Scientist: The binder covers a face of the TfoX N-terminal domain-containing protein made of strands and loops, with an exposed strand edge, hydrophobic side chains and several positive charges.

The target sequence is MDNVEIEEVFSSLGPVGIKRMFSGKGIYHQGVIIALYLFDELMLKADAQSAPAFSAAGARQWVYQREGKNPVAMPYWSVPEDAYDDPDEMAKWVRLAFEAGLRAETGKARPKGKTARASAKMRQKGPGEG

The starting binder is QEEDLTPPVAKYFKKVLRENKGGNEIDVLKRLIDYIKEILGVSNSDVFPFAIALMTKLKFSDSEFDAAEEYFF

Structure prediction before any mutation:
Amino acid sequence: MDNVEIEEVFSSLGPVGIKRMFSGKGIYHQGVIIALYLFDELMLKADAQSAPAFSAAGARQWVYQREGKNPVAMPYWSVPEDAYDDPDEMAKWVRLAFEAGLRAETGKARPKGKTARASAKMRQKGPGEG
Amino acid sequence: QEEDLTPPVAKYFKKVLRENKGGNEIDVLKRLIDYIKEILGVSNSDVFPFAIALMTKLKFSDSEFDAAEEYFF
Repeated sequence: MDNVEIEEVFSSLGPVGIKRMFSGKGIYHQGVIIALYLFDELMLKADAQSAPAFSAAGARQWVYQREGKNPVAMPYWSVPEDAYDDPDEMAKWVRLAFEAGLRAETGKARPKGKTARASAKMRQKGPGEG
Repeated sequence: QEEDLTPPVAKYFKKVLRENKGGNEIDVLKRLIDYIKEILGVSNSDVFPFAIALMTKLKFSDSEFDAAEEYFF
């Protein structure tokens, strides 16, 4: 998937920034990371609030596992396949990715019934990148 | 628009490896991963997938993957 195709996927949000490192890409909207392109696959950012929708649509969560090690689930999910043929569906998924990215940036989410450690920090970016 | 971070990352990796010749392998990986996190402007949960993809592409050893995993998990 080239950058033109990536930009088209996110067109309903508006312009995206792309930071490339070797064959990997980070995809940003308004300075917020919302997707990764790694191992020839586009993966959308998600969190506990949005992950059930991705799962119900048949998306796959990126799970890191080496042989003999415990799997570790990452906060990135594949794009539901039907979205590529349906612009309104694609718009929904990329909006969920942006909303998950915004929640991570604020670090204000507090899980019910348990004290959460805020892992997100105030944004440390310089002025107007992207 | 695309920003190509490959050249500065490659340059920084070469620098760190030279400065830490004979040094602790875990400490070297922490420096490299922290640089990637800074230059991408992301948190640990976002940098780890990127770091793993990079280490895979650059053919890092099993011991280096063990060290990175201990740093993250």

Colleague: Every structure and binding effect we discuss is predicted; nothing is measured.

Scientist: The first trial combines binder mutations D46R, A53E and D62N. What happens?

Colleague: Predicted binding is far weaker, with no reliable pose. In the starting binder, loop residue D46 and helix residue D62 form salt bridges with target K45 and R66, while A53 faces hydrophobic target L38 and F39. Any of the changes could be responsible.

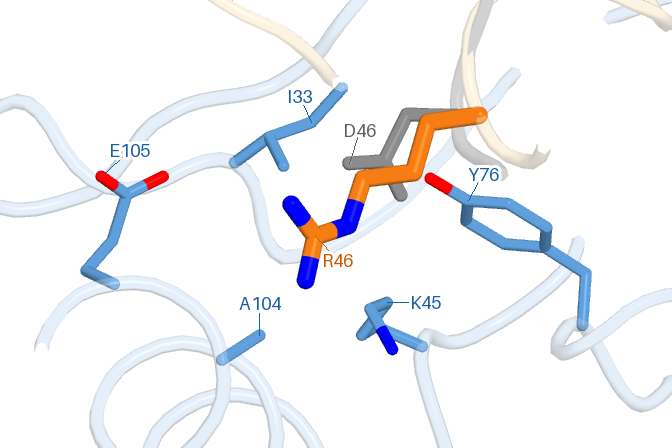
D46R near target K45 and Y76, with the old side chain gray, the new one orange and target residues blue. Here and below, any dashes link polar atoms that lie close in one sampled model; the text goes by what most predictions agree on, which may be fewer bonds.

Scientist: What about E3S?

Colleague: It is expected to hurt badly. The backbone of binder E3 pairs with target I18 and R20. Serine loses that pairing, and its neighbours lose bonds too, perhaps because it holds the short strand in shape less well.

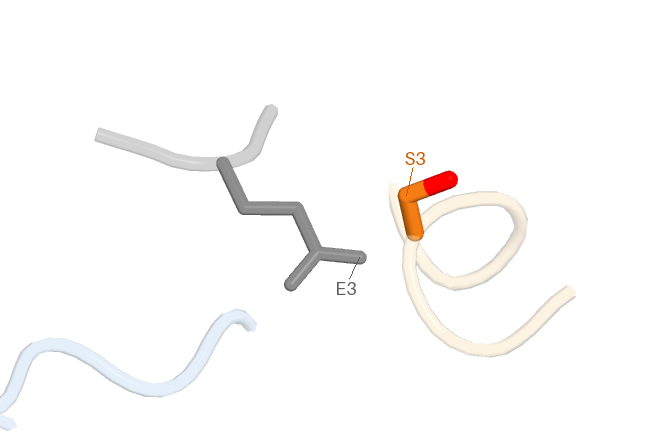
E3S, with the old binder overlaid on the new pose.

Scientist: And V28I?

Colleague: Predicted binding is stronger, so it becomes the running best. Neither side chain at this second-helix position keeps contact with the target. Binder I52 newly meets target W62, but the contacts leave the gain largely unexplained.

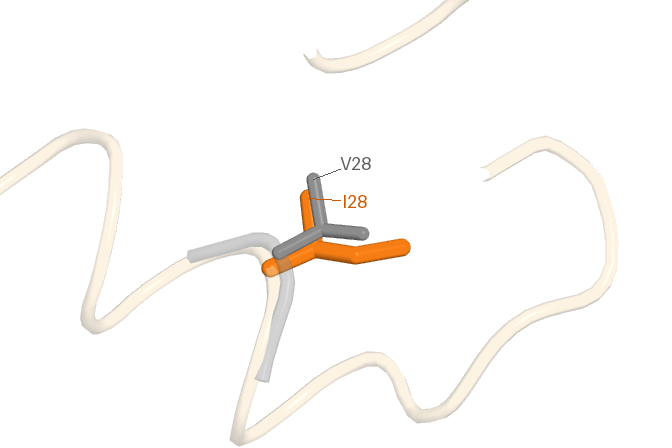
V28I, with no target residue near enough to draw.

Scientist: With I28 in place, how does L5H do?

Colleague: Predicted binding is much weaker. Binder L5, in the first helix, lies against target K19 and M21 and bonds to the R20 backbone. Histidine loses these contacts and the pose shifts, suggesting that a polar ring suits this spot poorly.

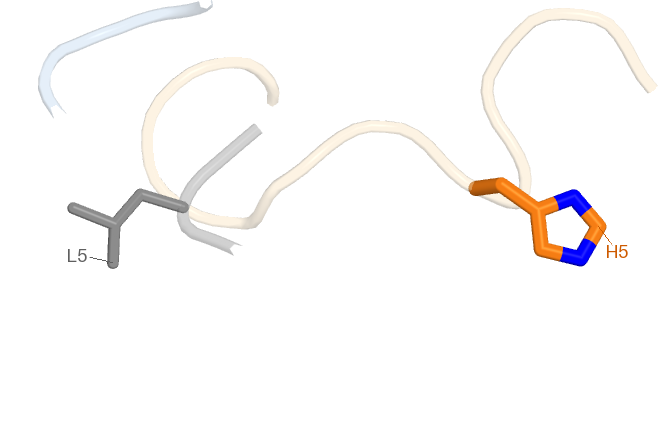
L5H, with the old binder overlaid on the new pose.

Scientist: Suppose E3I, F48P and F50L come together?

Colleague: They are expected to hurt greatly, and the pose becomes uncertain. Binder E3 pairs with the target strand, F48 rests on target Y64 and M74, and F50 reaches target M21 and L38. Proline might disturb the third helix, but this trial cannot single it out.

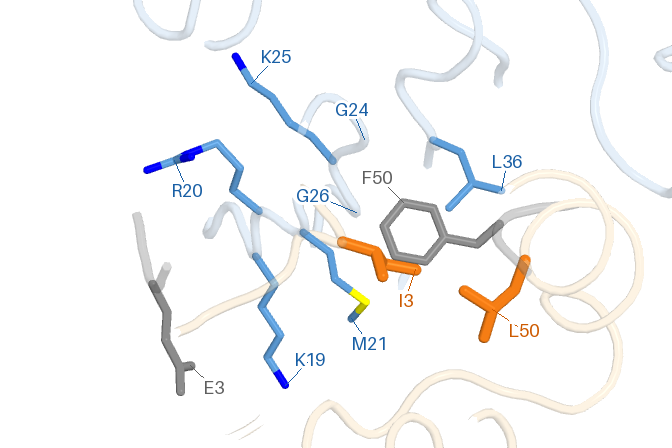
F50L and E3I, overlaid on the earlier pose near target K19, M21 and L36.

Scientist: What does A53Y do?

Colleague: It is expected to help, and joins the running best. Alanine, in the third helix, reaches only target L38 and F39. Tyrosine keeps those, adds target F22 and G24, and hydrogen-bonds to the S23 and G24 backbone. Its ring probably fills spare room while its hydroxyl finds polar partners.

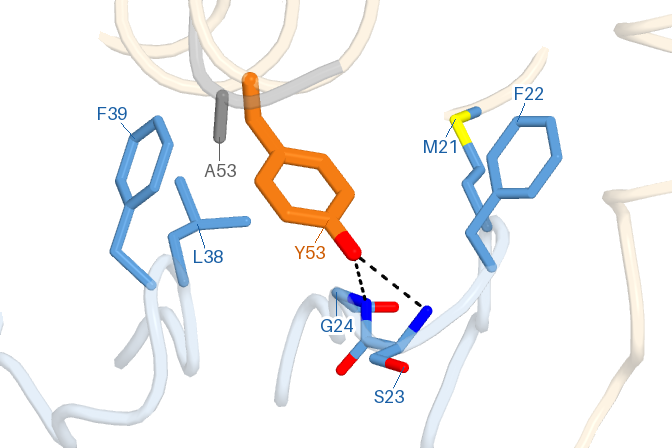
A53Y among target F22, S23, G24, L38 and F39.

Scientist: And Q1G, Y53L and F73Q together?

Colleague: Predicted binding is weaker. Glycine keeps the backbone bond to target I18, but leucine gives up tyrosine's hydrogen bonds, and glutamine loses the binder tail's hold on target Y64, V72 and M74. Either loss could matter.

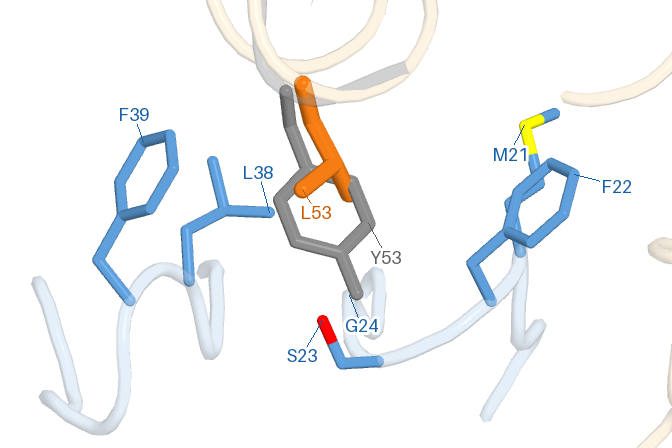
Y53L near target S23, G24, L38 and F39.

Scientist: What of Y53I alone?

Colleague: That is expected to hurt. Isoleucine still touches target L38 and F39, but neither reaches F22 nor bonds to the S23 and G24 backbone. Hydrophobicity alone seems not to replace tyrosine's length and hydroxyl.

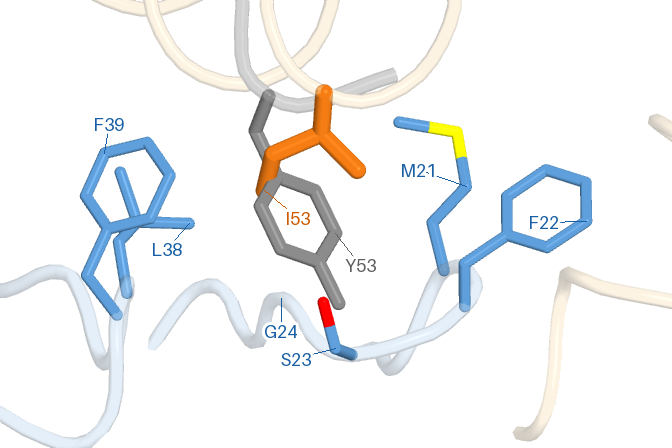
Y53I near target F22, S23, G24 and L38.

Scientist: How does F50L fare by itself?

Colleague: Predicted binding is about the same, and the running best keeps F50. Phenylalanine covers target K25, G26, L36 and L38, whereas leucine only grazes M21 and L36. New contacts, including binder S45 with target K45, may compensate.

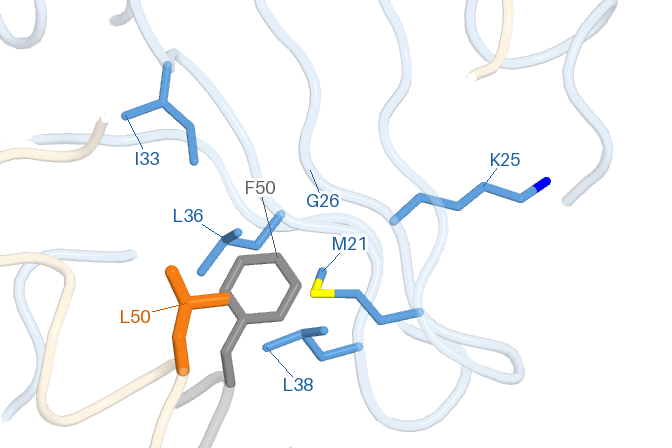
F50L near target M21, G26, L36 and L38.

Scientist: And F65I?

Colleague: Expect it to hurt considerably. In the fourth helix, isoleucine still meets target R66 and adds Y64, but binder D66 loses its salt bridge to target K69, and binder E69 its hydrogen bond to target Y64. The ring may help position this helix.

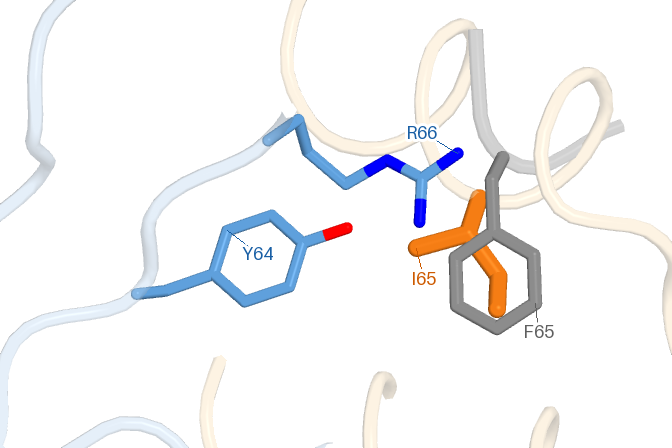
F65I beside target Y64 and R66.

Scientist: What happens with D4Q?

Colleague: Predicted binding becomes far weaker. Glutamine stays against target R20 but cannot make aspartate's salt bridge, so charge probably matters on this binder strand.

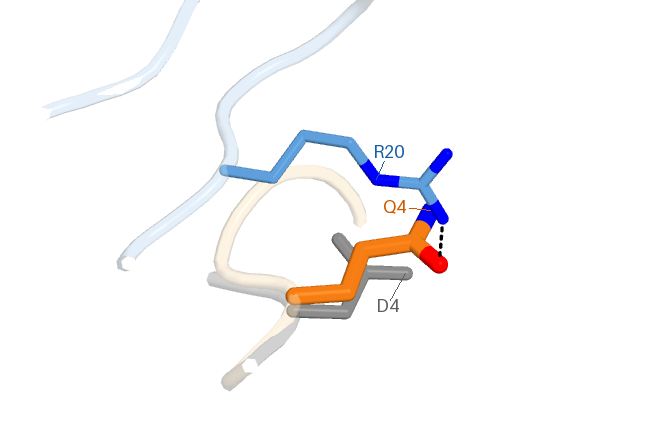
D4Q beside target R20.

Scientist: How about V42I, D46M and F50D?

Colleague: The set is expected to hurt severely and yields no dependable pose. Binder V42 normally touches target Y28 and I33. Methionine removes the charge facing target K45, and aspartate puts one where F50 meets target L36 and L38. Their effects cannot be separated.

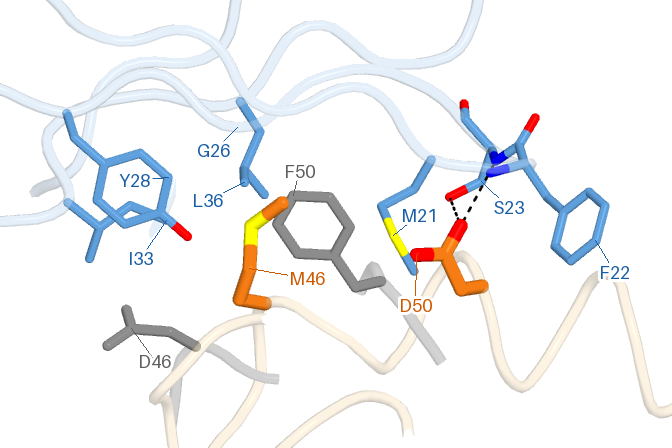
F50D and D46M near target M21, Y28, I33 and L36.

Scientist: Next come E3I, V9I and T56Y.

Colleague: Predicted binding is stronger, and all three enter the running best. Each keeps its partners on the target: I3 the I18 and R20 backbone, I9 the M21 side chain, and Y56 the F39 ring. Binder Y53 also gains a bond to the target M21 backbone. Isoleucine favors strands, and larger side chains may fit more snugly, but no one mutation can take the credit.

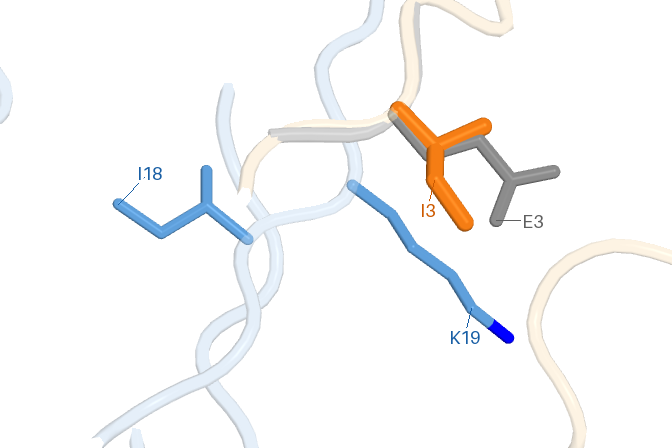
E3I beside target I18 and K19.

Scientist: From there, L54F?

Colleague: It is expected to hurt. Both side chains touch target M21 and F22, but neighbouring binder Y53 loses its bond to the M21 backbone, possibly nudged by the bulkier ring.

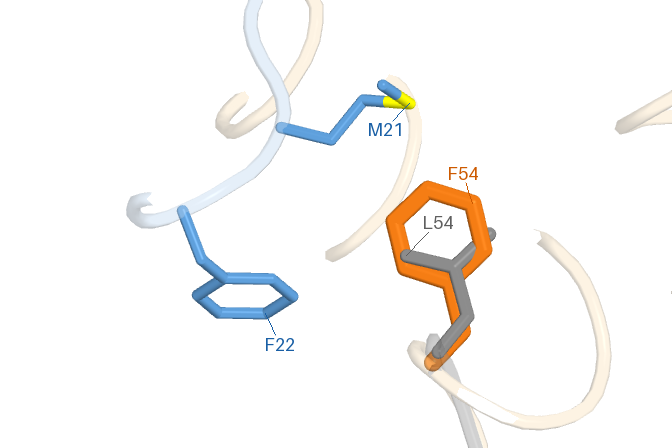
L54F beside target M21 and F22.

Scientist: What does V42R bring?

Colleague: Much weaker predicted binding. Valine, in the binder loop, touches target I33. Arginine adds target Y28, a bond to the G31 backbone and a salt bridge with E105. However, binder L40 lets go of target K19, and binder Y53 loses its M21 backbone bond, so the new contacts may cost the existing fit.

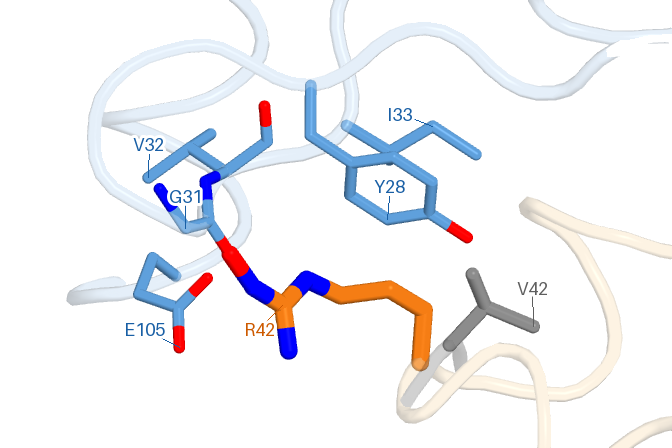
V42R near target Y28, G31, I33 and E105.

Scientist: And E69D?

Colleague: It is expected to make little difference, so E69 stays. The shorter acid keeps the hydrogen bond to target Y64 and the salt bridge with R66, which may offset binder D66 losing its bridge to target K69.

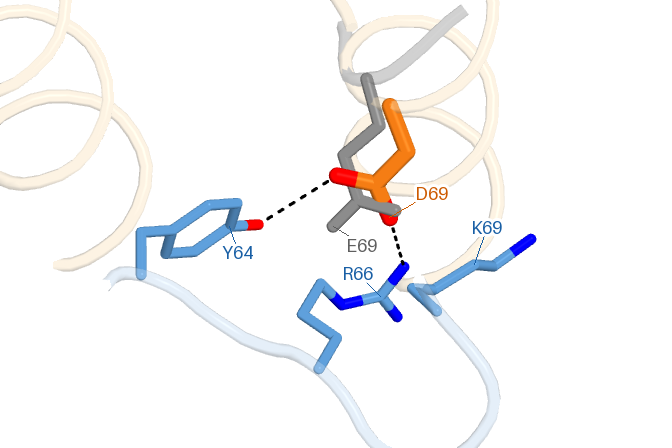
E69D near target Y64, R66 and K69.

Scientist: What about I3L, L54R and D66A?

Colleague: Predicted binding is far weaker, and no pose can be trusted. Leucine alters the pairing strand, arginine brings charge to hydrophobic target M21 and F22, and alanine removes the acid facing target R66 and K69. The blame cannot be assigned.

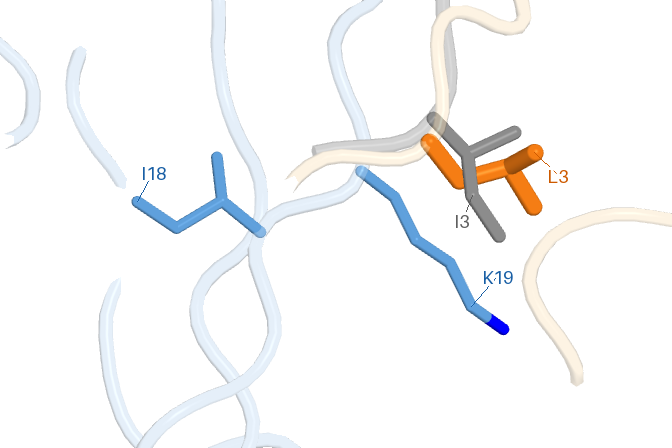
I3L beside target I18 and K19.

Scientist: How does T6F come out?

Colleague: It is expected to hurt a great deal. Binder T6 touches target F22 and hydrogen-bonds to its backbone. Phenylalanine contacts M21 and F22 without that bond, suggesting that a small polar group fits better.

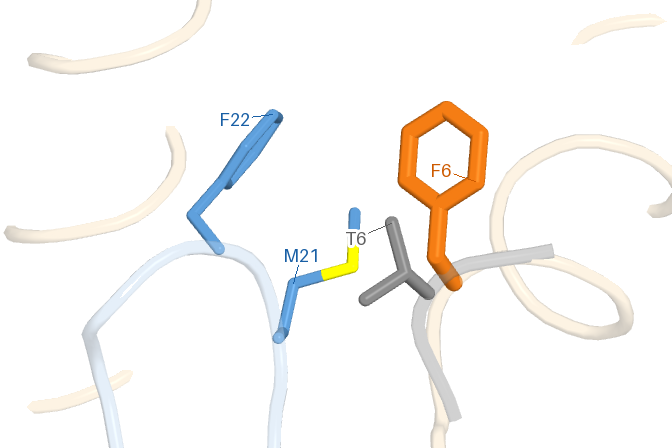
T6F near target M21 and F22, with the old binder overlaid on the new pose.

Scientist: And D46Y?

Colleague: Predicted binding falls sharply. Tyrosine lies against target M21, G26, I33 and L36, but abandons aspartate's salt bridge with K45 and hydrogen bond to Y76. Binder I39 and L40 also lose backbone bonds to target K19. The added hydrophobic contact apparently cannot repay these losses.

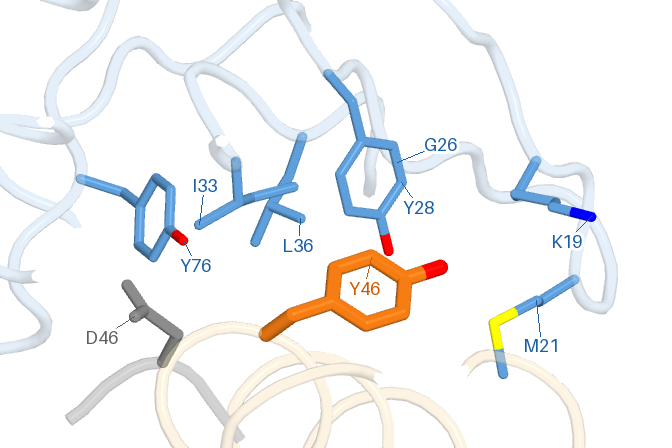
D46Y near target M21, I33, L36 and Y76.

Scientist: Which design is best overall?

Colleague: The one carrying E3I, V9I, V28I, A53Y and T56Y. Its predicted binding is far stronger than the starting binder's, and its interface is modelled with confidence.

Its sequence is QEIDLTPPIAKYFKKVLRENKGGNEIDILKRLIDYIKEILGVSNSDVFPFAIYLMYKLKFSDSEFDAAEEYFF

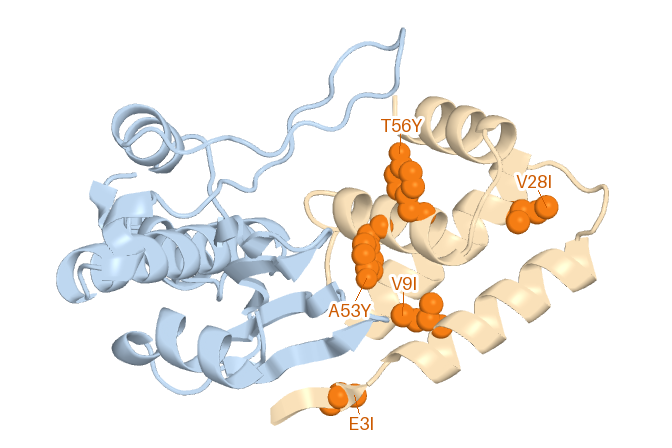
The final complex, with the target pale blue, the binder pale orange and mutated side chains as orange spheres.

Scientist: So what does this target want from a binder?

Colleague: The predictions favor a short binder strand paired with target I18 and R20, with isoleucine fitting at position 3. They favor hydrophobic binder residues L5, I9, L40 and L54 around target K19, M21 and F22, plus T6 bonding to the F22 backbone. Binder Y53 supplies both a ring against target L38 and F39 and hydrogen bonds to the nearby loop, while position 50 accepts phenylalanine or leucine.

They also favor acids facing the target's positive charges: binder D4 at R20, D46 at K45, and the fourth helix's acids at R66 and K69, with either acid serving at binder position 69 and phenylalanine kept at 65. They disfavor removing the charge at binder 4 or 46, serine at 3, histidine at 5, isoleucine at 53, and bulky replacements at 6, 42 or 54, even when those add contacts.